# Antibody mutations against an Acidobacteriota PilZ domain-containing protein

Target sequence, possibly a single domain of the protein: MTMQSPANTRRWPRYPVNLPVSILLCDGPKEKHVSGLGIEISEGGMSLYAGIPLQPGDLTEIEFSQPHHARITAVVRNRTGYWFGLEFISRLLS

Starting antibody Fv: VH: QVQLVQSGAEVKKPGASVKVSCKASGYNFDDDLISWVRQAPGQGIEWMGWIFPDEGDTNYAQKVQGRVTMTTDRSTSTAYMDLRSLRSDDTAVYYCARLGFDDDDSSYGNLGVFVWGQGTTVTVSS VL: DVVMTQSPLSLPVTLGQPASISCRSSQSLLDGDAGDGLNWFQQRPGQSPRRLIYKGSKRASGVPDRFSGSGSGTDFTLKISRVEAEDVGFYYCMQSLQFPLTFGGGTKVEIK

Modelled complex:
Amino acid sequence: MTMQSPANTRRWPRYPVNLPVSILLCDGPKEKHVSGLGIEISEGGMSLYAGIPLQPGDLTEIEFSQPHHARITAVVRNRTGYWFGLEFISRLLS
Amino acid sequence: QVQLVQSGAEVKKPGASVKVSCKASGYNFDDDLISWVRQAPGQGIEWMGWIFPDEGDTNYAQKVQGRVTMTTDRSTSTAYMDLRSLRSDDTAVYYCARLGFDDDDSSYGNLGVFVWGQGTTVTVSS
Amino acid sequence: DVVMTQSPLSLPVTLGQPASISCRSSQSLLDGDAGDGLNWFQQRPGQSPRRLIYKGSKRASGVPDRFSGSGSGTDFTLKISRVEAEDVGFYYCMQSLQFPLTFGGGTKVEIK
């Protein structure tokens, strides 16, 4: 689990998912897209499995269409291999 | 050298359970998924599911959902696949495999299957 | 699920001659800037599968130069430039774009 509040108390319930996502990487002037898999989601974050070079502290944008289309900016909070804990820092319901 | 060494062959009766082990070495066990697949005699390869050793998260193929449990023991770098309520059509060679991402182009990787275990034959005969 | 279709199912070959195996997917395997999620495996008689090709065309470590992969999107080809006796066995393509991982039905390569 990659989304925990201080003192190990969760702020939001977490839901297991099998959610295809598109990850937007801004590498210079070009926007790049890579697929990933959302494993667990909450109001405040997501566990993500993806072949991307992000490190804790990096920002990324995640796009998915289920249950509704969303495009969300997140910060990487932790990483083990290619398993990422993301915290959402914006919420767009479209 | 990355290795996955599996437990030995099993002969079971319908209705029994089997638990296959897969001991990993040569890489950080916590970093990559362990997947299980099977290959029935004279048939193709069927994916059964994966487990993420660090968090214990799992994902099971629908065909085996409800009958399979995948676990790990991180202290021994060993993955386990427990298949219950065995039927004759569960007769197969079962493989564990290390999944990960190919990162040889640095920025972006595809999911890959890097190493397979040697296989464990499970025979279910009535 | 992504359906993977391999052809031929059986491929008798003459030693020293080229061989070619086709794999087609029901949807594009090109994953944006990550390339194609297409893999080729060799399974020699009585052995576990071994990876030959990843990203459609990249040779895995320790795989001889006579193996090459080509194609992109939905159509992929594995070629053996000069078949050797040790190349006998089954060959499978597999898509790794999404779960469930799905495999082609296999191609049996045998010496005629």

The site spans several target strands and loops. The heavy chain covers aromatic Tyr49, Tyr82 and Trp83, approaches acidic Glu40, and reaches Leu25 and Val34. The light chain meets the strand around His33 and Ser35.

Numbering runs sequentially along each chain rather than following an antibody scheme. All structures and effects here are computed predictions, not measurements. Each candidate is built from and compared with the working design, the best so far.

## Candidate 1

What does heavy-chain Asp31→Met / Ser107→Gly do?

Result: Predicted binding is essentially unchanged, so the starting design stays. Residue 31 in CDR-H1 shifts from target Gly81 to Thr80, while residue 107 in CDR-H3 still only grazes the target. Elsewhere, heavy-chain Asn59 gains a hydrogen bond to target Asn18, but heavy-chain Phe52 and Asp54 lose hold of Thr80. Gains and losses may cancel.

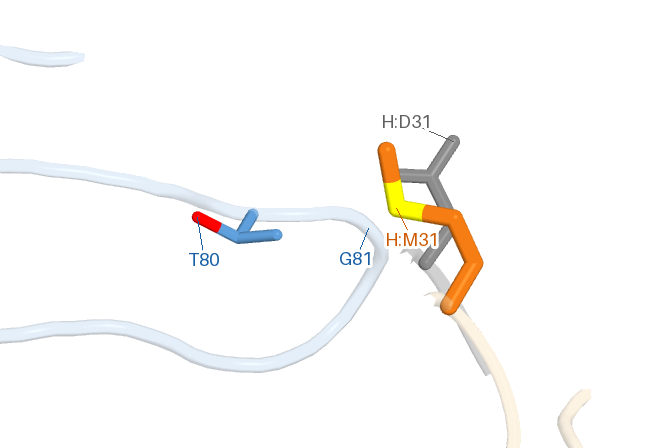
Heavy-chain Asp31→Met, with the old side chain gray, the new one orange, and target Thr80 and Gly81 blue. Here and below, any dashes link polar atoms that lie close in one sampled model; the description keeps to bonds found in a majority of the models.

## Candidate 2

How does heavy-chain Asp31→Leu fare?

Result: The calculation has no clear preference, and the mutation is not kept. Leucine retains target Gly81 and adds packing against Thr80, perhaps offset by the loss of heavy-chain Asp54's hydrogen bond to that threonine.

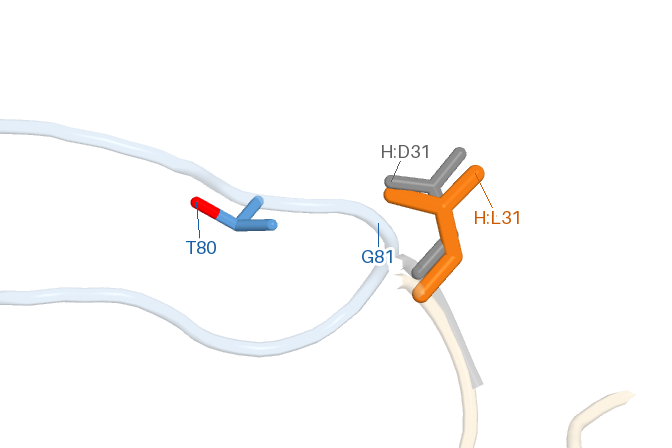
Heavy-chain Asp31→Leu beside target Thr80 and Gly81.

## Candidate 3

What follows from shortening a CDR-H2 acid, heavy-chain Glu55→Asp?

Result: The predicted effect is negative. Glutamate only brushes target Trp83, and the variant cannot be placed reliably, so contacts do not explain the loss.

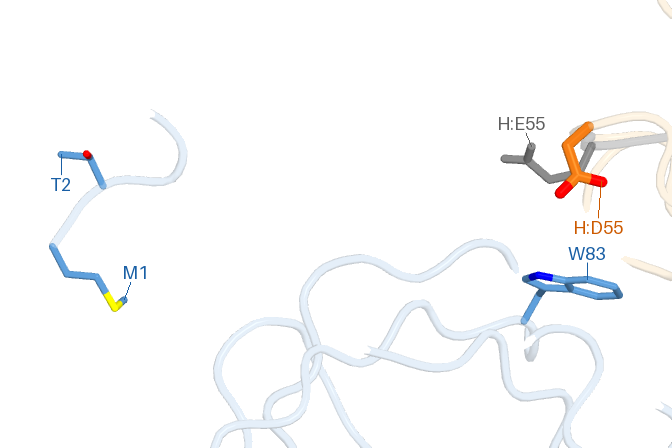
Heavy-chain Glu55→Asp with target Met1, Thr2 and Trp83.

## Candidate 4

What is the effect of heavy-chain Tyr108→His in CDR-H3?

Result: It is predicted to diminish binding. Tyrosine rests against target Leu25, Lys32 and Val34. A smaller, more polar ring may suit this largely nonpolar patch poorly, though the variant's binding geometry is uncertain.

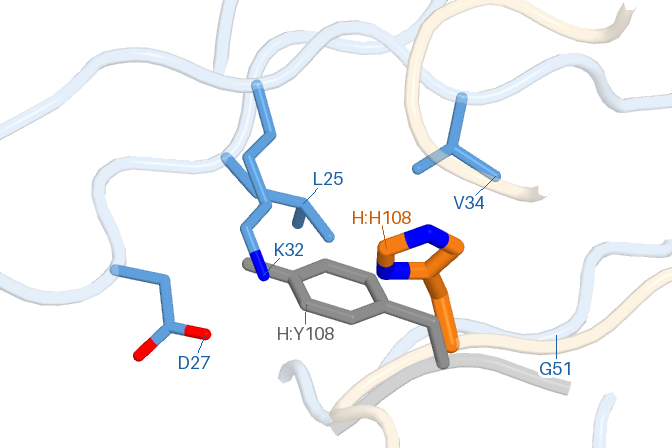
Heavy-chain Tyr108→His near target Leu25, Lys32 and Val34.

## Candidate 5

How does heavy-chain Leu99→Thr, at the base of CDR-H3, compare?

Result: The calculation favors it, and it becomes the working design. Both side chains merely skim target Tyr49, leaving the gain unexplained by contacts. The smaller, branched threonine might influence how the loop sits.

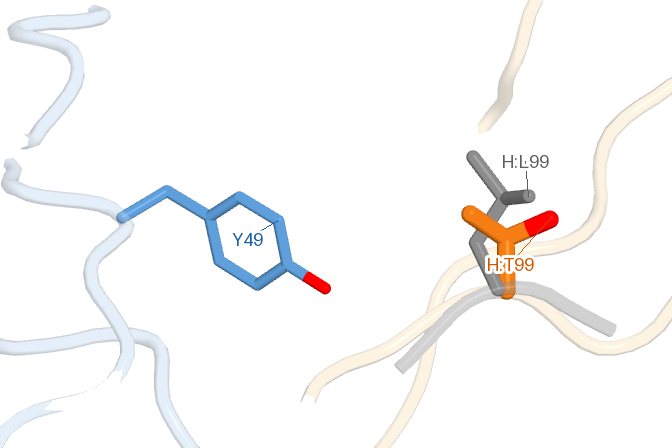
Heavy-chain Leu99→Thr beside target Tyr49.

## Candidate 6

What happens with heavy-chain Trp50→Tyr / Asp102→Tyr / light-chain Asp31→His?

Result: The predicted effect is strongly negative. In the working design, Trp50 lies against target Ile39 and Trp83, Asp102 grazes target Tyr82, and light-chain Asp31 hydrogen-bonds to target Ser35. Disturbing that packing or bonding could be costly, but no dependable complex emerges and no mutation is isolated.

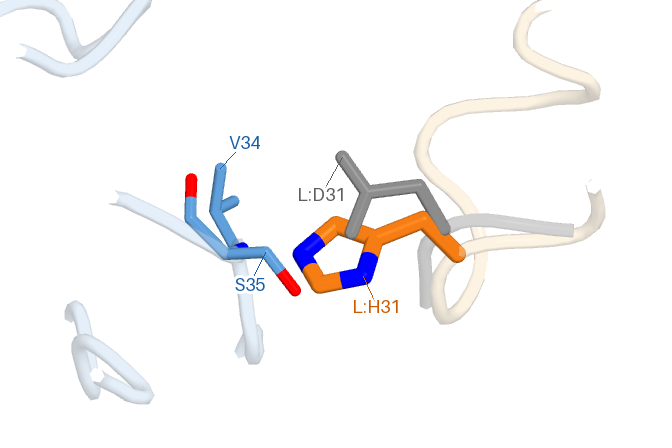
Light-chain Asp31→His, laid onto the earlier design's pose, with target Val34 and Ser35.

## Candidate 7

What about heavy-chain Phe52→Met / light-chain Asp31→Leu?

Result: The pair is heavily disfavored by the calculation. It removes a ring that contacts target Thr80 and Trp83, and leucine's side chain cannot reproduce aspartate's hydrogen bonds to target Ser35. Either loss may matter; the new arrangement is too uncertain to interpret.

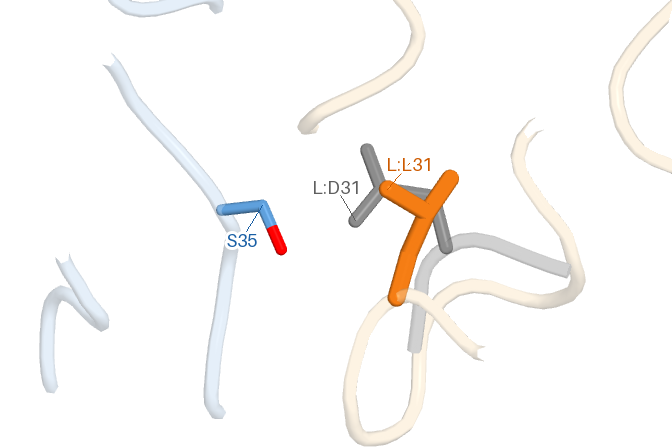
Light-chain Asp31→Leu beside target Ser35.

## Candidate 8

How does heavy-chain Tyr108→Phe / light-chain Gly32→Leu / light-chain Phe99→Leu perform?

Result: It is predicted to diminish binding sharply. Tyr108 covers target Leu25, Lys32, Val34 and Pro53, while Gly32 and Phe99 lightly touch target His33 and Leu37, respectively. Replacing glycine could strain CDR-L1, but with simultaneous mutations and no trustworthy placement, the cause stays open.

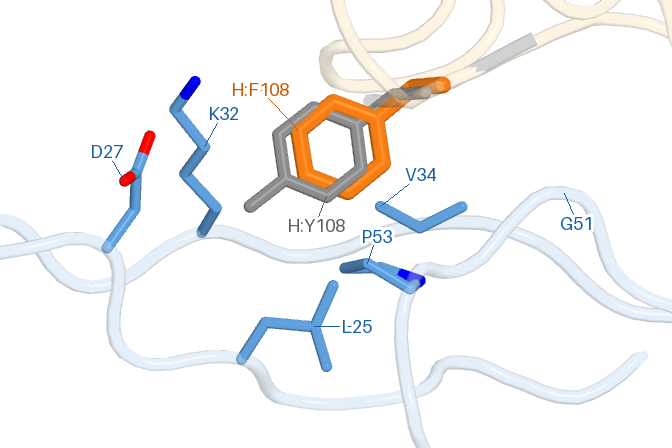
Heavy-chain Tyr108→Phe near target Leu25, Lys32, Val34 and Pro53.

## Candidate 9

What does heavy-chain Phe52→Leu do on its own?

Result: The calculation disfavors it. Leucine keeps contact with target Trp83 but loses Thr80, and heavy-chain Trp50 and Asp57 also lose their packing on Trp83. The flat phenyl ring may help organize CDR-H2 around this tryptophan.

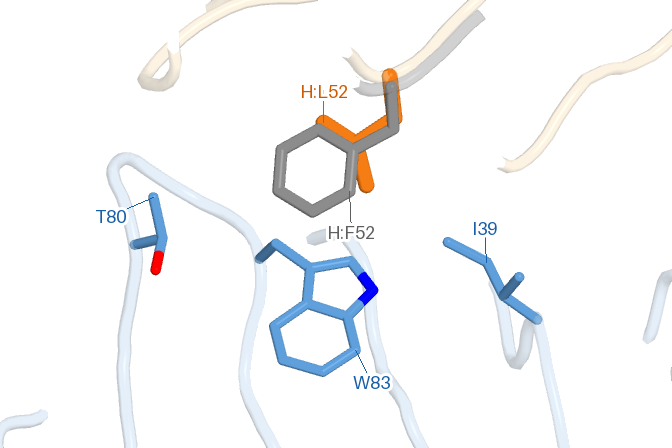
Heavy-chain Phe52→Leu with target Ile39, Thr80 and Trp83.

## Candidate 10

What comes of heavy-chain Asp30→Thr / Asp102→Phe?

Result: The predicted effect is large and negative. The aspartates scarcely reach target Thr80 and Tyr82, respectively, and the variant has no reliable docking geometry. Contacts offer little explanation.

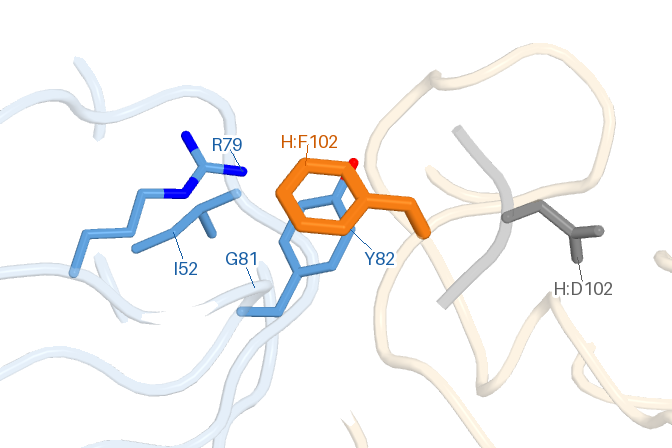
Heavy-chain Asp102→Phe, laid onto the earlier design's pose, near target Ile52, Arg79, Gly81 and Tyr82.

## Candidate 11

How does heavy-chain Glu55→Asn / Asp57→His / Tyr108→Ile fare?

Result: It is predicted to boost binding, and all three mutations enter the working design. Asp57 sits close to the like charge of target Glu40; histidine instead packs against it and forms a hydrogen bond, while retaining target Ile39 and Trp83. Asn55 settles against Trp83, which glutamate only brushes. Ile108 keeps target Leu25, Lys32 and Val34 but gives up Pro53, and heavy-chain Asp54 loses its hydrogen bond to target Thr80. Relief of charge repulsion is a plausible contributor, though no mutation can be credited alone.

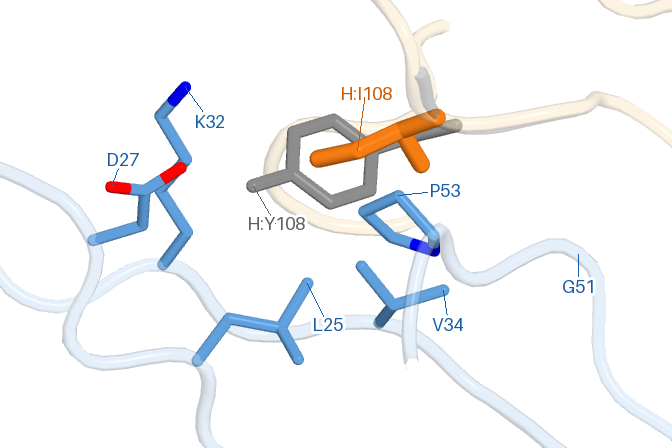
Heavy-chain Tyr108→Ile near target Leu25, Lys32, Val34 and Pro53.

## Candidate 12

What is the effect of heavy-chain Asp31→Asn / Phe101→Ile?

Result: The predicted effect is about neutral, so neither is kept. Asn31 still meets target Gly81, and Ile101 preserves phenylalanine's contacts with target Tyr49, Ala50, Gly51 and Tyr82, suggesting that nonpolar bulk can suffice there. Heavy-chain Asp103 gains a hydrogen bond to Tyr82, while heavy-chain Ile108 trades target Lys32 and Val34 for Pro53.

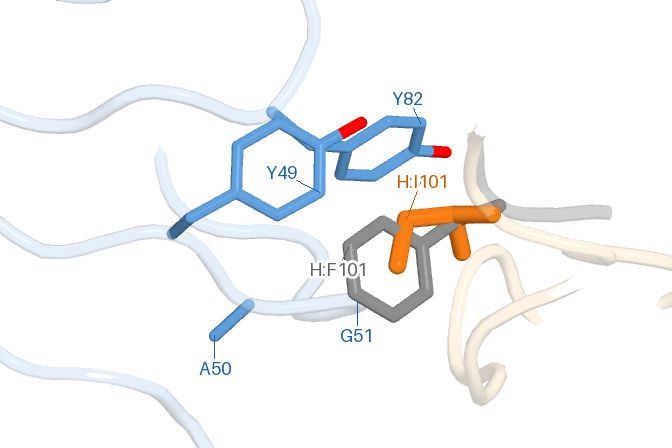
Heavy-chain Phe101→Ile with target Tyr49, Ala50, Gly51 and Tyr82.

## Candidate 13

What happens when heavy-chain Phe52→Met is made alone?

Result: Binding is predicted to diminish. Methionine keeps target Trp83 and exchanges Thr80 for Ile39 and Tyr49. However, heavy-chain Trp50 loses Ile39 and Trp83, and heavy-chain Asn55 loses Trp83. As with leucine, removing the ring seems to loosen its neighbours.

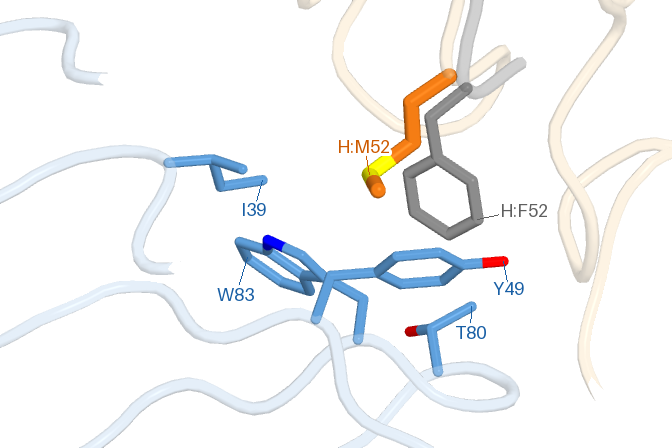
Heavy-chain Phe52→Met among target Ile39, Tyr49, Thr80 and Trp83.

## Candidate 14

How does heavy-chain Asp31→Leu / Gly112→Thr compare?

Result: The predicted effect is positive, making this the working design. Leu31 adds target Thr80 to the Gly81 contact, and heavy-chain Asp103 gains a hydrogen bond to target Tyr82. Residue 112 has no persistent target contact before or after. Since Leu31 alone is neutral in an earlier background, threonine may contribute by restricting CDR-H3 flexibility, but it is not tested separately.

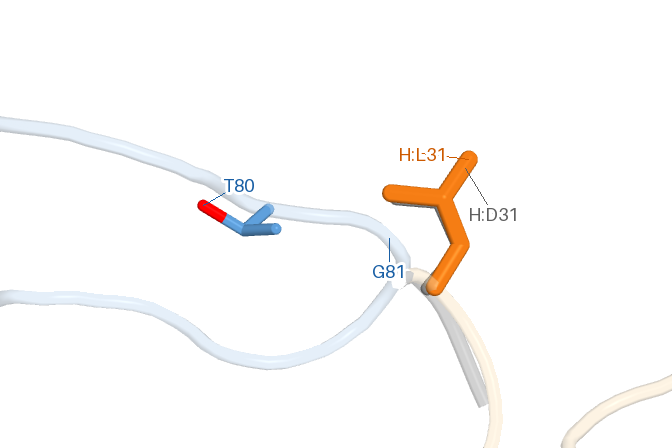
Heavy-chain Asp31→Leu with target Thr80 and Gly81.

## Candidate 15

What follows from heavy-chain Asn55→Asp / Phe101→Tyr?

Result: The calculation strongly disfavors the pair. It puts a charge on the residue contacting target Trp83 and a hydroxyl on the ring lying against target Tyr49, Ala50, Gly51 and Tyr82. Either might be poorly accommodated, and Asp55 is also disfavored in candidate 3, but no convincing complex is available to check.

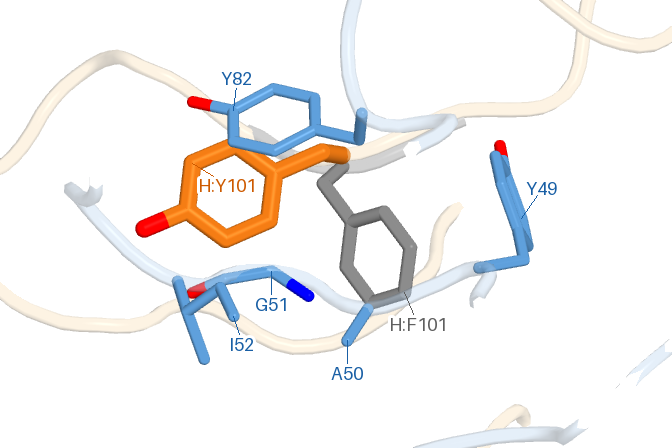
Heavy-chain Phe101→Tyr, laid onto the earlier design's pose, with target Tyr49, Ala50, Gly51 and Tyr82.

## Candidate 16

What does heavy-chain Ser107→Arg / Ile108→His do?

Result: It is predicted to diminish binding. Residue 107 still meets target Pro53, and residue 108 still meets target Leu25 and Val34, so the contact partners do not explain it. Together with candidate 4, this suggests histidine is too polar for the patch, although arginine may share responsibility.

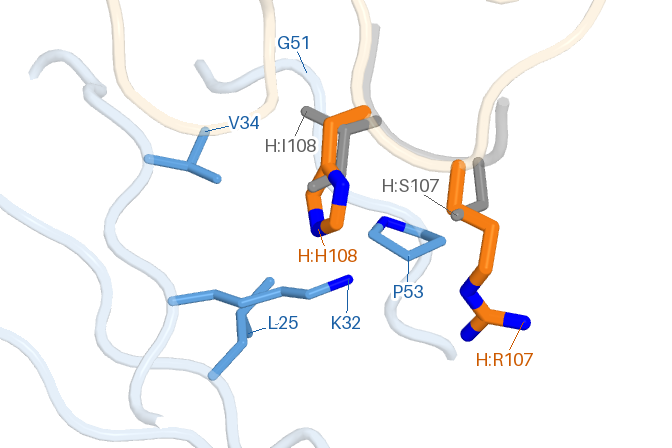
Heavy-chain Ser107→Arg / Ile108→His near target Leu25, Val34 and Pro53.

## Candidate 17

What comes of lengthening two acids, heavy-chain Asp54→Glu / light-chain Asp31→Glu?

Result: Predicted binding holds roughly level, and the working design stays. Glu54 retains target Thr80. Glu31 still packs against target Ser35 but now hydrogen-bonds to it only backbone to backbone. New packing between light-chain Phe99 and target Leu37 may compensate.

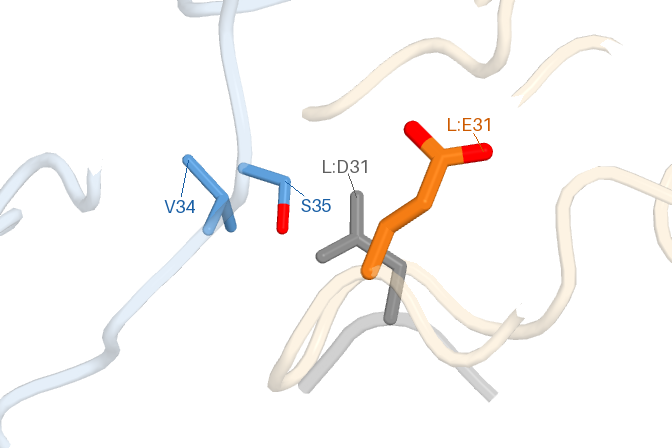
Light-chain Asp31→Glu beside target Val34 and Ser35.

## What this target wants from a binder

Candidate 14 is the overall best, strongly favored over the start by the calculation. It carries heavy-chain Asp31→Leu / Glu55→Asn / Asp57→His / Leu99→Thr / Tyr108→Ile / Gly112→Thr.

Final sequence: VH: QVQLVQSGAEVKKPGASVKVSCKASGYNFDLDLISWVRQAPGQGIEWMGWIFPDNGHTNYAQKVQGRVTMTTDRSTSTAYMDLRSLRSDDTAVYYCARTGFDDDDSSIGNLTVFVWGQGTTVTVSS VL: DVVMTQSPLSLPVTLGQPASISCRSSQSLLDGDAGDGLNWFQQRPGQSPRRLIYKGSKRASGVPDRFSGSGSGTDFTLKISRVEAEDVGFYYCMQSLQFPLTFGGGTKVEIK

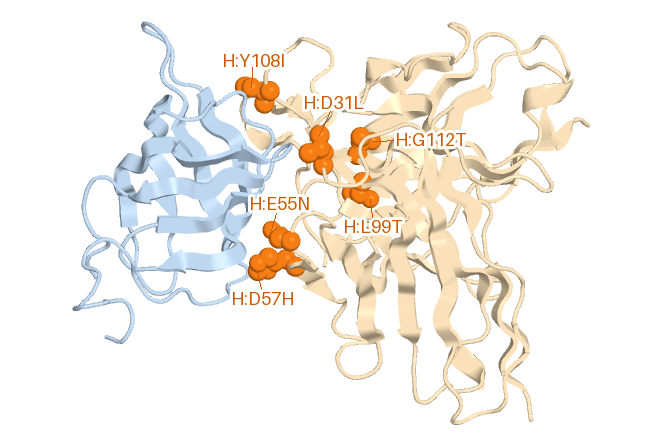
The final complex, with the target pale blue, the binder pale orange, and side chains that differ from the start as orange spheres.

Around target Ile39 and Trp83, the predictions favor an aromatic cluster of heavy-chain Trp50 and Phe52, with the clearest evidence for Phe52. Nearby, they favor heavy-chain Asn55 and His57 over acids, with His57 facing target Glu40, although that gain is shared with Ile108.

In CDR-H3, they favor nonpolar packing: phenylalanine or isoleucine at heavy-chain 101 against target Tyr49 and Tyr82, and isoleucine at 108 against Leu25 and Val34. Heavy-chain Thr99 is favored despite little contact, as is Thr112 when paired with Leu31. At light-chain 31, either acid appears to suit target Ser35.

The predictions argue against leucine or methionine at heavy-chain 52, aspartate at 55 and histidine at 108. Aromatics at heavy-chain 102, tyrosine at 50 or 101, and histidine or leucine at light-chain 31 also warrant caution, though each is tested only alongside other mutations.